# Design review: a helical minibinder against Ptr1

The target is Ptr1, a helix-turn-helix transcriptional regulator from Alphaproteobacteria, and the sequence used here may cover just one domain of it.

Target sequence: MKIILDQLDRTLLQELSRNARLSWRELASLTDVSAPTVRDRIKRLEDTGVITGFGVELSPIELGYTLEAIVRFKPFPGKVYLLAEKIIMSDRIVQCDKVTGEDAFVARMLLKDISELDGLLEDFSTHASTQTAIVKSSPVRMRPPPLD

Starting binder, 74 residues: MSEEEEVVEKILRQARRYVRHNPDEARGLLPFAREMVEELLEDGLISEEFARRALREIRRLEEEARRRLRRRRQ

Predicted starting complex, target first:
Amino acid sequence: MKIILDQLDRTLLQELSRNARLSWRELASLTDVSAPTVRDRIKRLEDTGVITGFGVELSPIELGYTLEAIVRFKPFPGKVYLLAEKIIMSDRIVQCDKVTGEDAFVARMLLKDISELDGLLEDFSTHASTQTAIVKSSPVRMRPPPLD
Amino acid sequence: MSEEEEVVEKILRQARRYVRHNPDEARGLLPFAREMVEELLEDGLISEEFARRALREIRRLEEEARRRLRRRRQ
């Protein structure tokens, strides 16, 4: 699908990415257009799938998850989809991609402390070997792609 | 039902829950489920009848997820 964004679209997306609680009136003031115009544009961006939804951002640390692990799963032969089921059902895995190359899945897992790691990985041990790195820092968090 | 068909059913059950409660999360799971069904069918590990039924349900869940996301915006 190819979507062409004009400058108003880009500004609305940028402002909403910084604060999704901005009202149509507040957005209209920031963009010098009418609130009905803002409403119609946001609706179009949602209908075309450019805006996929609105949500809240949570702090894992404030929820007790003091560490994040990057886990690379290499499924044993014939176990790809059994492994996938385990990954999908694990509530500690907050992101997972099936990737090309030798490793089949790369996941981000939340830990309350390092002592949980071995127990959490054991759930997968009959389906995959794993390589695990603890996240030291995150200089870039998920953010909007370029809009141009 | 084969082991692979059981895995598909478990993943579809999770997708149904996501569509009902967390439709944003269904957006990643449903394309993966489609890929899984298609690959398993190509490899002969699930029946054609099972695959057809699963793909039909995946399409239905994708449409329902889109409807729920539209309602949340209103």

The target's site includes a helical stretch bearing Y81, L82, A84, E85, I88 and M89, along with strand residues K98 and F105. Elsewhere in its chain lie helical E46 and loop residues T52 and G53.

All structures and outcomes here come from computation, with nothing measured. Each variant is built on the best design so far, the incumbent, and compared with it. The starting binder has no reliably predicted placement on the target.

## I11L

Our model estimates that I11L diminishes binding. The replacement moves a branch point in a hydrophobic side chain on the binder's first helix. Neither version docks convincingly, so contacts cannot explain the difference, and the starting design remains the incumbent.

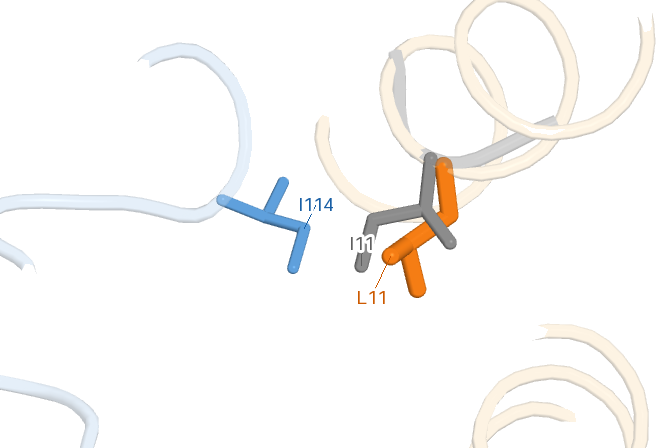
I11L near target I114, with the old binder overlaid on the new pose, the old side chain in gray, the new in orange and the target in blue. The close-ups each come from a single predicted structure, whose polar contacts are dashed; the text follows the consensus of the predictions, so the two can differ.

## Q14K

For Q14K, the predicted consequence for complex formation is a large gain. The binder now adopts a well-defined pose, with K14 on its first helix lying against target M89. Lysine's hydrocarbon stem can cover a methionine while leaving its charge in water, though that contact alone may not explain so large a change. This variant becomes the incumbent.

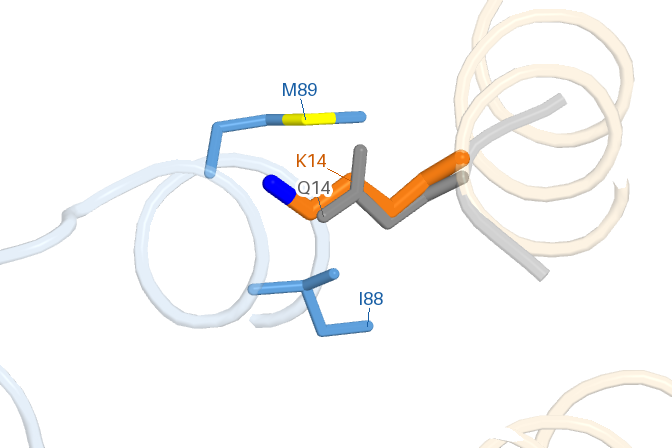
Q14K beside target I88 and M89.

## E3I + F32R + E35Y + E39Q

Our calculations indicate that E3I + F32R + E35Y + E39Q strongly disfavors complex formation. No dependable pose survives. In the incumbent, binder E3 rests on target L82. On the binder's second helix, F32 nestles among target Y81, A84, I88 and F105, E35 forms a salt bridge with target K98, and E39 hydrogen-bonds to target Y81. Placing arginine in a hydrophobic patch while removing an ion pair is plausibly costly, but the replacements cannot be judged separately.

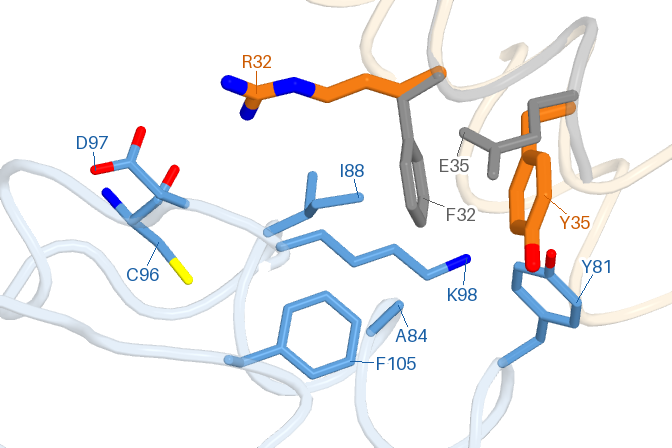
F32R and E35Y overlaid on the earlier pose, with target Y81, A84, I88, K98 and F105.

## L40M

The prediction is that L40M strengthens binding. Both residues meet target Y81 from the binder's second helix, while binder F32 gives up its own contact with that ring. Flexible, unbranched methionine may fit the tyrosine better, and sulfur often sits favorably against aromatic rings. M40 is carried forward.

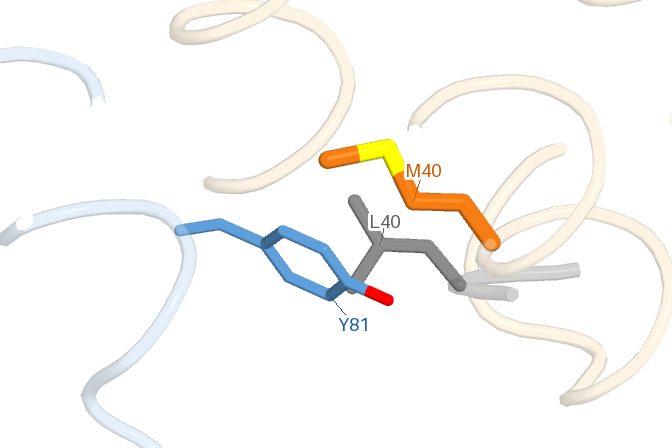
L40M next to target Y81.

## I11H + F32I + M36Y + R70K

With I11H + F32I + M36Y + R70K, predicted affinity falls sharply. The binder shifts to a different pose. Its position 11 moves from target I88 to Y81, and I32 loses target I88 while reaching V80 and Y81. Binder Y36 lacks methionine's contact with target Y81, and K70 loses a marginal approach to target D47. Reshaping several hydrophobic side chains at once probably spoils the original fit.

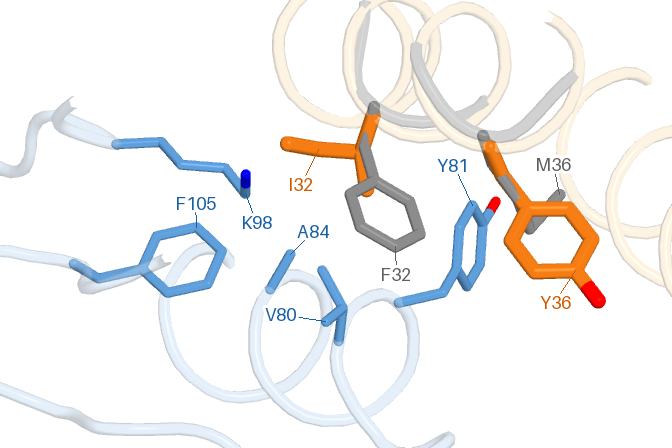
F32I and M36Y with target V80, Y81, A84, K98 and F105, the old binder overlaid on the new pose.

## E3F + I11E + L29R + R73K

Carrying E3F + I11E + L29R + R73K, the binder is expected to hold the target far less firmly. Its placement becomes uncertain. In the incumbent, binder I11 and L29 both cover target I88, E3 meets target L82, and R73 has no lasting partner. Charging both residues around an isoleucine is the likeliest problem, since burying a charge costs favorable interactions with water, although neither change is isolated.

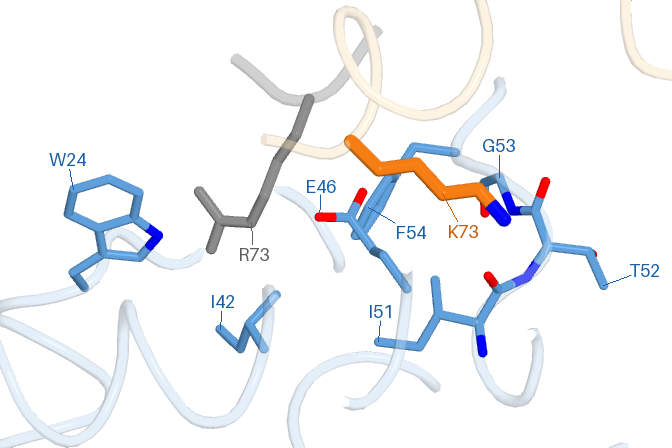
R73K overlaid on the earlier pose, near target W24, E46, T52, G53 and F54.

## E4Q + K14R + F32Y + R73T

Our model estimates that E4Q + K14R + F32Y + R73T leaves binding about the same. Binder R14 keeps target M89 and adds a hydrogen bond to the backbone of target I88. Y32 retains target A84, I88 and F105 but loses K98. Q4 drops a faint contact with target Y81, and T73 finds target W24. Preserving the charge at 14 and the ring at 32 seems acceptable, though gains and losses could cancel. The incumbent stays.

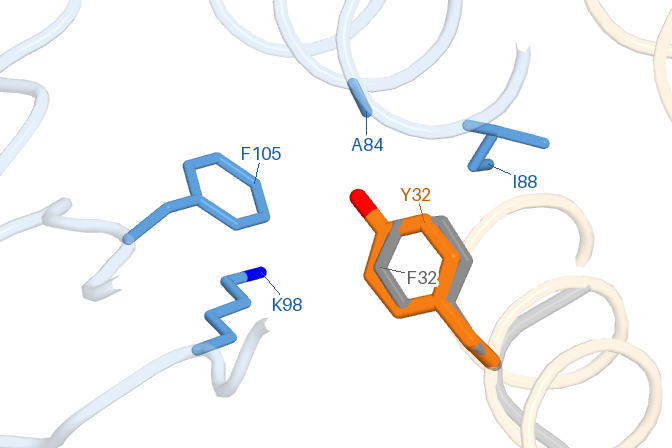
F32Y among target A84, I88, K98 and F105.

## R72Q

For R72Q, the computed effect on complex formation is negligible. Near the end of the binder's third helix, arginine only grazes target F54, and glutamine has no persistent contact. Binder V7 gains target L82, while binder R27 loses its hydrogen bond to target T52. Position 72 appears peripheral, and the replacement is not adopted here.

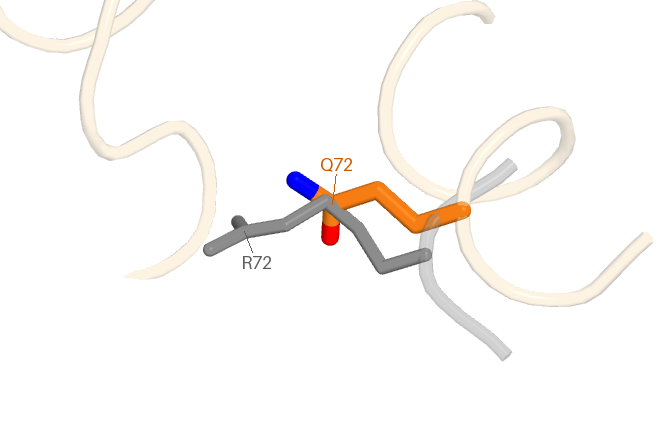
R72Q, with the old binder overlaid on the new pose and no target residue close enough to draw.

## K10R + R27Q + D43K + R72Q

Our calculations indicate that K10R + R27Q + D43K + R72Q favors complex formation. On the binder's first helix, R10 preserves lysine's packing and salt bridge with target E85. Binder I11 also reaches E85, as V7 shifts from it to target L82. Q27 gives up arginine's hydrogen bond to target T52, K43 skims target Y81 as aspartate does, and Q72 has no regular partner.

Arginine's broad charged group may pair better with the glutamate, but no replacement can take sole credit, and R72Q alone makes little difference. All four enter the new incumbent.

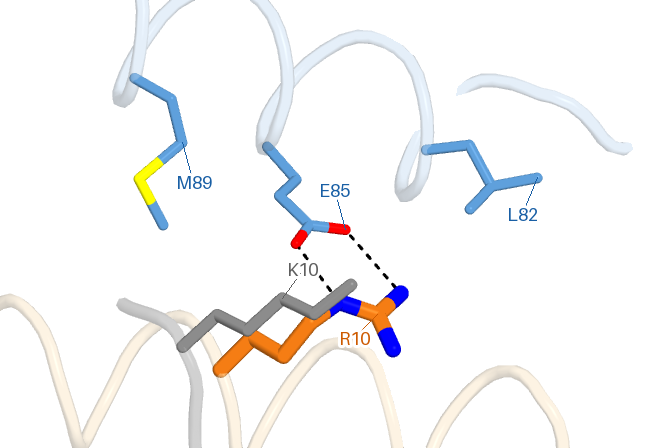
K10R with target L82, E85 and M89.

## R10K + K14Q + F32Y + K43D

The forecast is that R10K + K14Q + F32Y + K43D greatly weakens binding. The model can no longer place the binder reliably. The changes affect its contacts with target E85, M89 and the hydrophobic patch around I88, plus the fringe of Y81. K14Q is the leading suspect because it undoes the replacement that first produced a pose, whereas Y32 is tolerated in an earlier combination. The incumbent is retained.

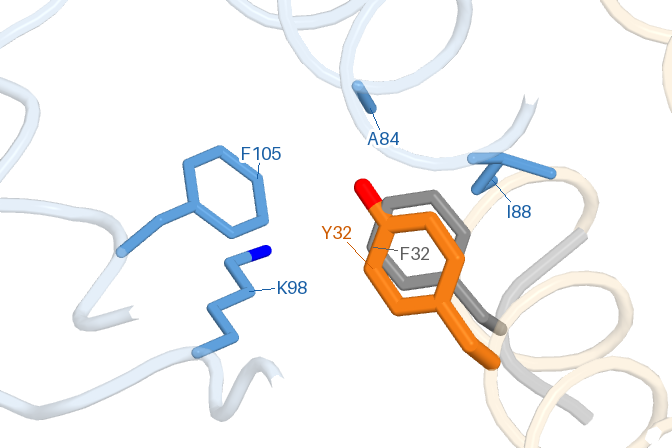
F32Y with target A84, I88, K98 and F105.

## R73H

With R73H, affinity will probably stay about where it is. In this incumbent, R73 on the binder's third helix forms a salt bridge with target E46 and a hydrogen bond to the backbone of target T52. Histidine loses both but still leans on E46. These polar bonds may contribute little because water competes for them. The incumbent keeps R73.

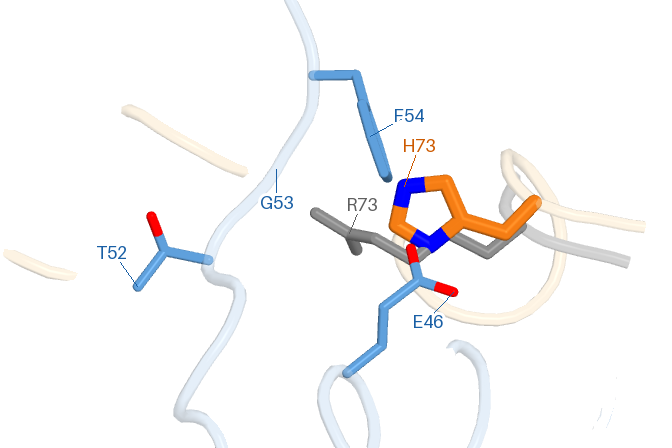
R73H near target E46, T52, G53 and F54.

## R10H + I11L + L45H + R73Q

Bearing R10H + I11L + L45H + R73Q, the binder is predicted to grip the target much more loosely. No credible pose emerges. Shorter, mostly neutral histidine is a poor substitute for binder R10 opposite target E85, and L11 reshapes the contact with target E85 and I88. These seem likelier causes than the binder's loop position 45, which only brushes target Y81, or position 73, which tolerates losing its salt bridge.

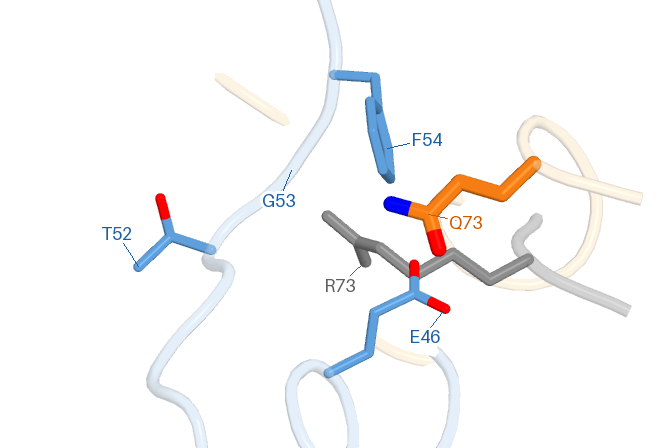
R73Q near target E46, T52, G53 and F54.

## R10I

Our model estimates that R10I reduces binding. Isoleucine touches target E85 and M89 but cannot form the salt bridge. Binder V7 trades target L82 for E85, I11 loses E85, and R73 picks up target F54. This isolated replacement suggests that charge pairing at position 10 is worth more than extra hydrophobic contact, so R10 stays.

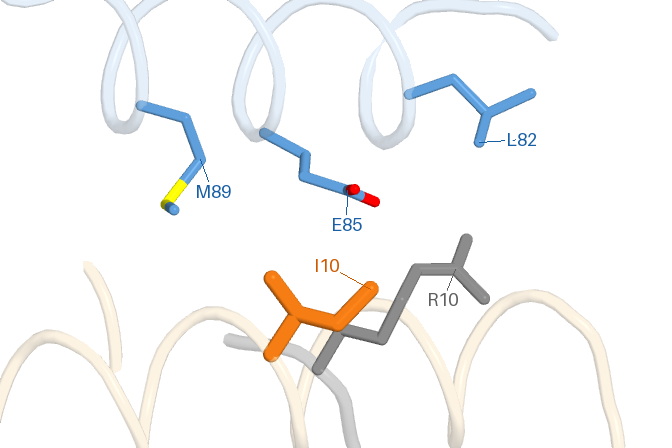
R10I with target L82, E85 and M89.

## R56E

For R56E, the modelled consequence for complex formation is essentially no difference. Neither residue at this position on the binder's third helix engages the target consistently, which probably explains why reversing the charge matters so little. The incumbent is unchanged.

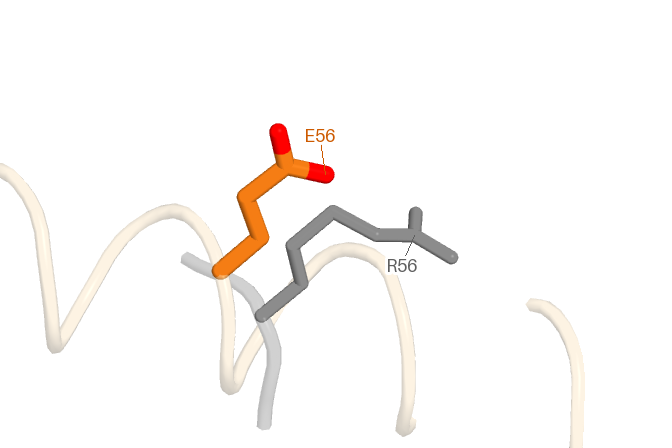
R56E, with no target residue near enough to show.

## M40L

Our calculations indicate that M40L heavily disfavors complex formation. Leucine still meets target Y81, binder F32 regains that ring, and binder V7 adds target E85. The added contacts therefore do not signal a better interface. This reversal agrees with the earlier preference for methionine and suggests that the precise fit against Y81 matters. M40 remains.

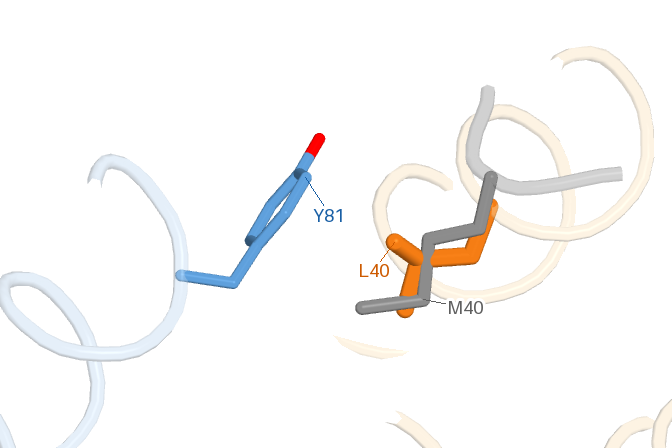
M40L against target Y81.

## I11V + K14Q + E39R + L45I

The expectation is that I11V + K14Q + E39R + L45I weakens binding substantially. Binder V11 keeps target E85 and I88, Q14 touches target I88 and M89, and I45 settles against target Y81. Binder R39, however, loses glutamate's hydrogen bond to Y81 and scarcely reaches the ring. That loss, the missing charge at 14 and the smaller residue at 11 could each contribute. Glutamine at 14 evidently permits a pose in this setting.

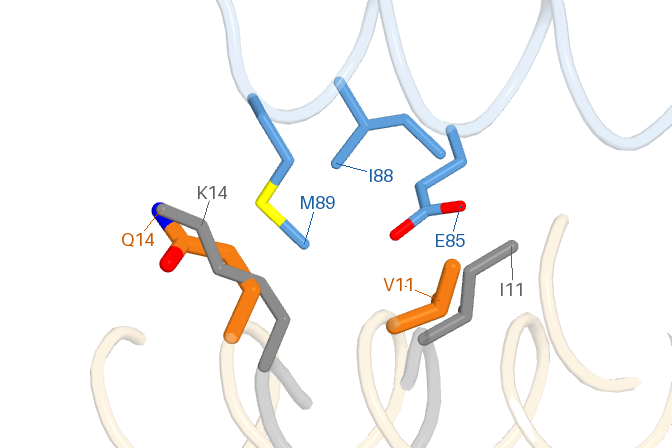
I11V and K14Q with target E85, I88 and M89.

## M36L

With M36L, predicted affinity decreases. Both side chains contact target Y81 from the binder's second helix, and the variant adds contacts from binder L45 to target Y81 and from R73 to target F54. The contacts offer no clear explanation. As at position 40, branched leucine may conform to the ring less well than methionine, which is kept.

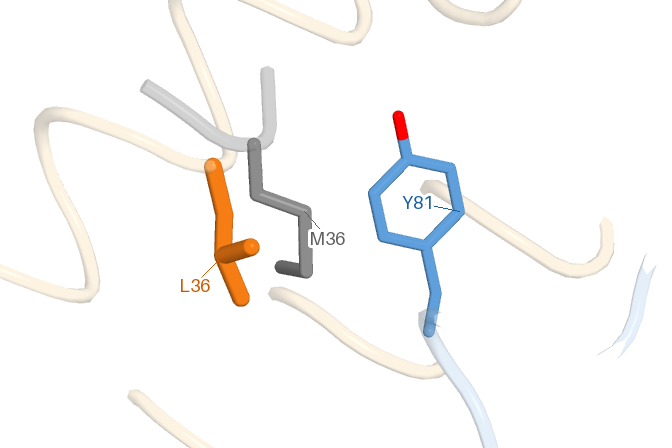
M36L beside target Y81.

## M40W

Given M40W, the modelled binder holds the target far less tightly. Tryptophan still touches target Y81, but the binder's first helix changes its footing: E3 loses target L82, and V7 exchanges target Y81 and L82 for E85. Binder K14 gains target I88, and F32 returns to Y81, as it does with leucine at 40. The bulky ring may crowd the interface, and the incumbent stands.

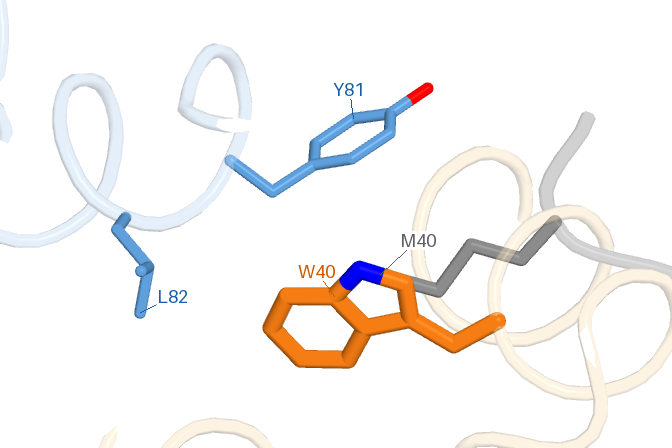
M40W with target Y81 and L82.

## R10K + L29M + E39Y + R73L

Our model estimates that R10K + L29M + E39Y + R73L greatly diminishes binding. Binder K10 keeps the salt bridge to target E85 but loses the packing, and M29 still covers target I88. Y39 touches target Y81 without the hydrogen bond, while L73 trades polar bonds for packing on target E46, G53 and F54. Binder V7 again leaves target Y81 and L82, and a new hydrogen bond from K14 to the target's I88 backbone does not rescue the variant. Positions 10 and 39 are plausible causes, though neither is isolated here.

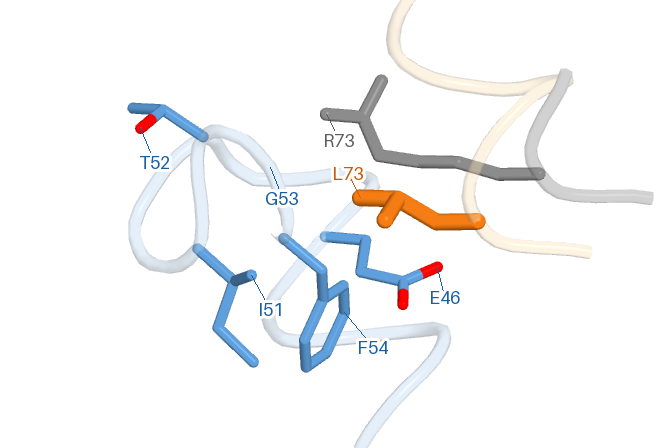
R73L near target E46, I51, T52, G53 and F54.

## What this target wants from a binder

The best design combines K10R + Q14K + R27Q + L40M + D43K + R72Q. It has a confidently modelled interface and is predicted to bind far better than the start.

Final sequence: MSEEEEVVERILRKARRYVRHNPDEAQGLLPFAREMVEEMLEKGLISEEFARRALREIRRLEEEARRRLRRQRQ

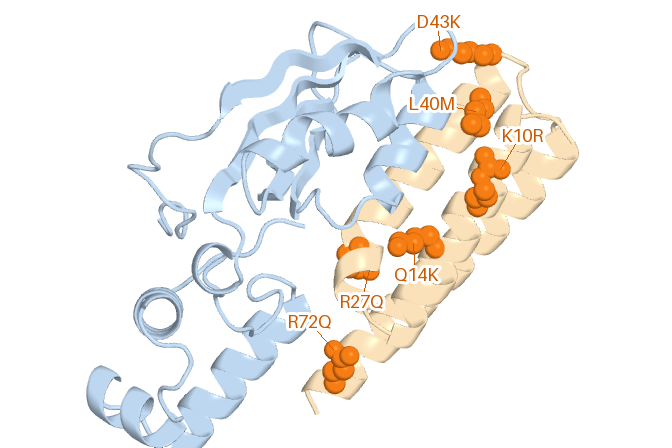
The final complex, with the target in pale blue, the binder in pale orange and side chains that differ from the start as orange spheres.

The predictions favor an interface carried by the binder's first two helices. Target Y81 is surrounded by binder E4, V7, M36, E39 and M40, while E3 and V7 cover target L82. Single replacements support flexible methionine at both 36 and 40, over leucine at either and tryptophan at 40. E39 supplies a hydrogen bond worth preserving, although it is only ever changed in combination.

Around target I88, the models favor hydrophobic residues at binder positions 11 and 29, and an aromatic ring at 32 that also reaches target A84 and F105. They prefer long, positive side chains along the first helix: arginine at 10 for target E85, and lysine, or possibly arginine, at 14 against target M89. Binder positions 56, 72 and 73 appear more forgiving.

The calculations argue against putting charges into the hydrophobic patch, giving up the salt bridge to target E85, or adding branching or bulk at the methionines facing target Y81. Extra contacts alone are a poor guide to predicted affinity at this site.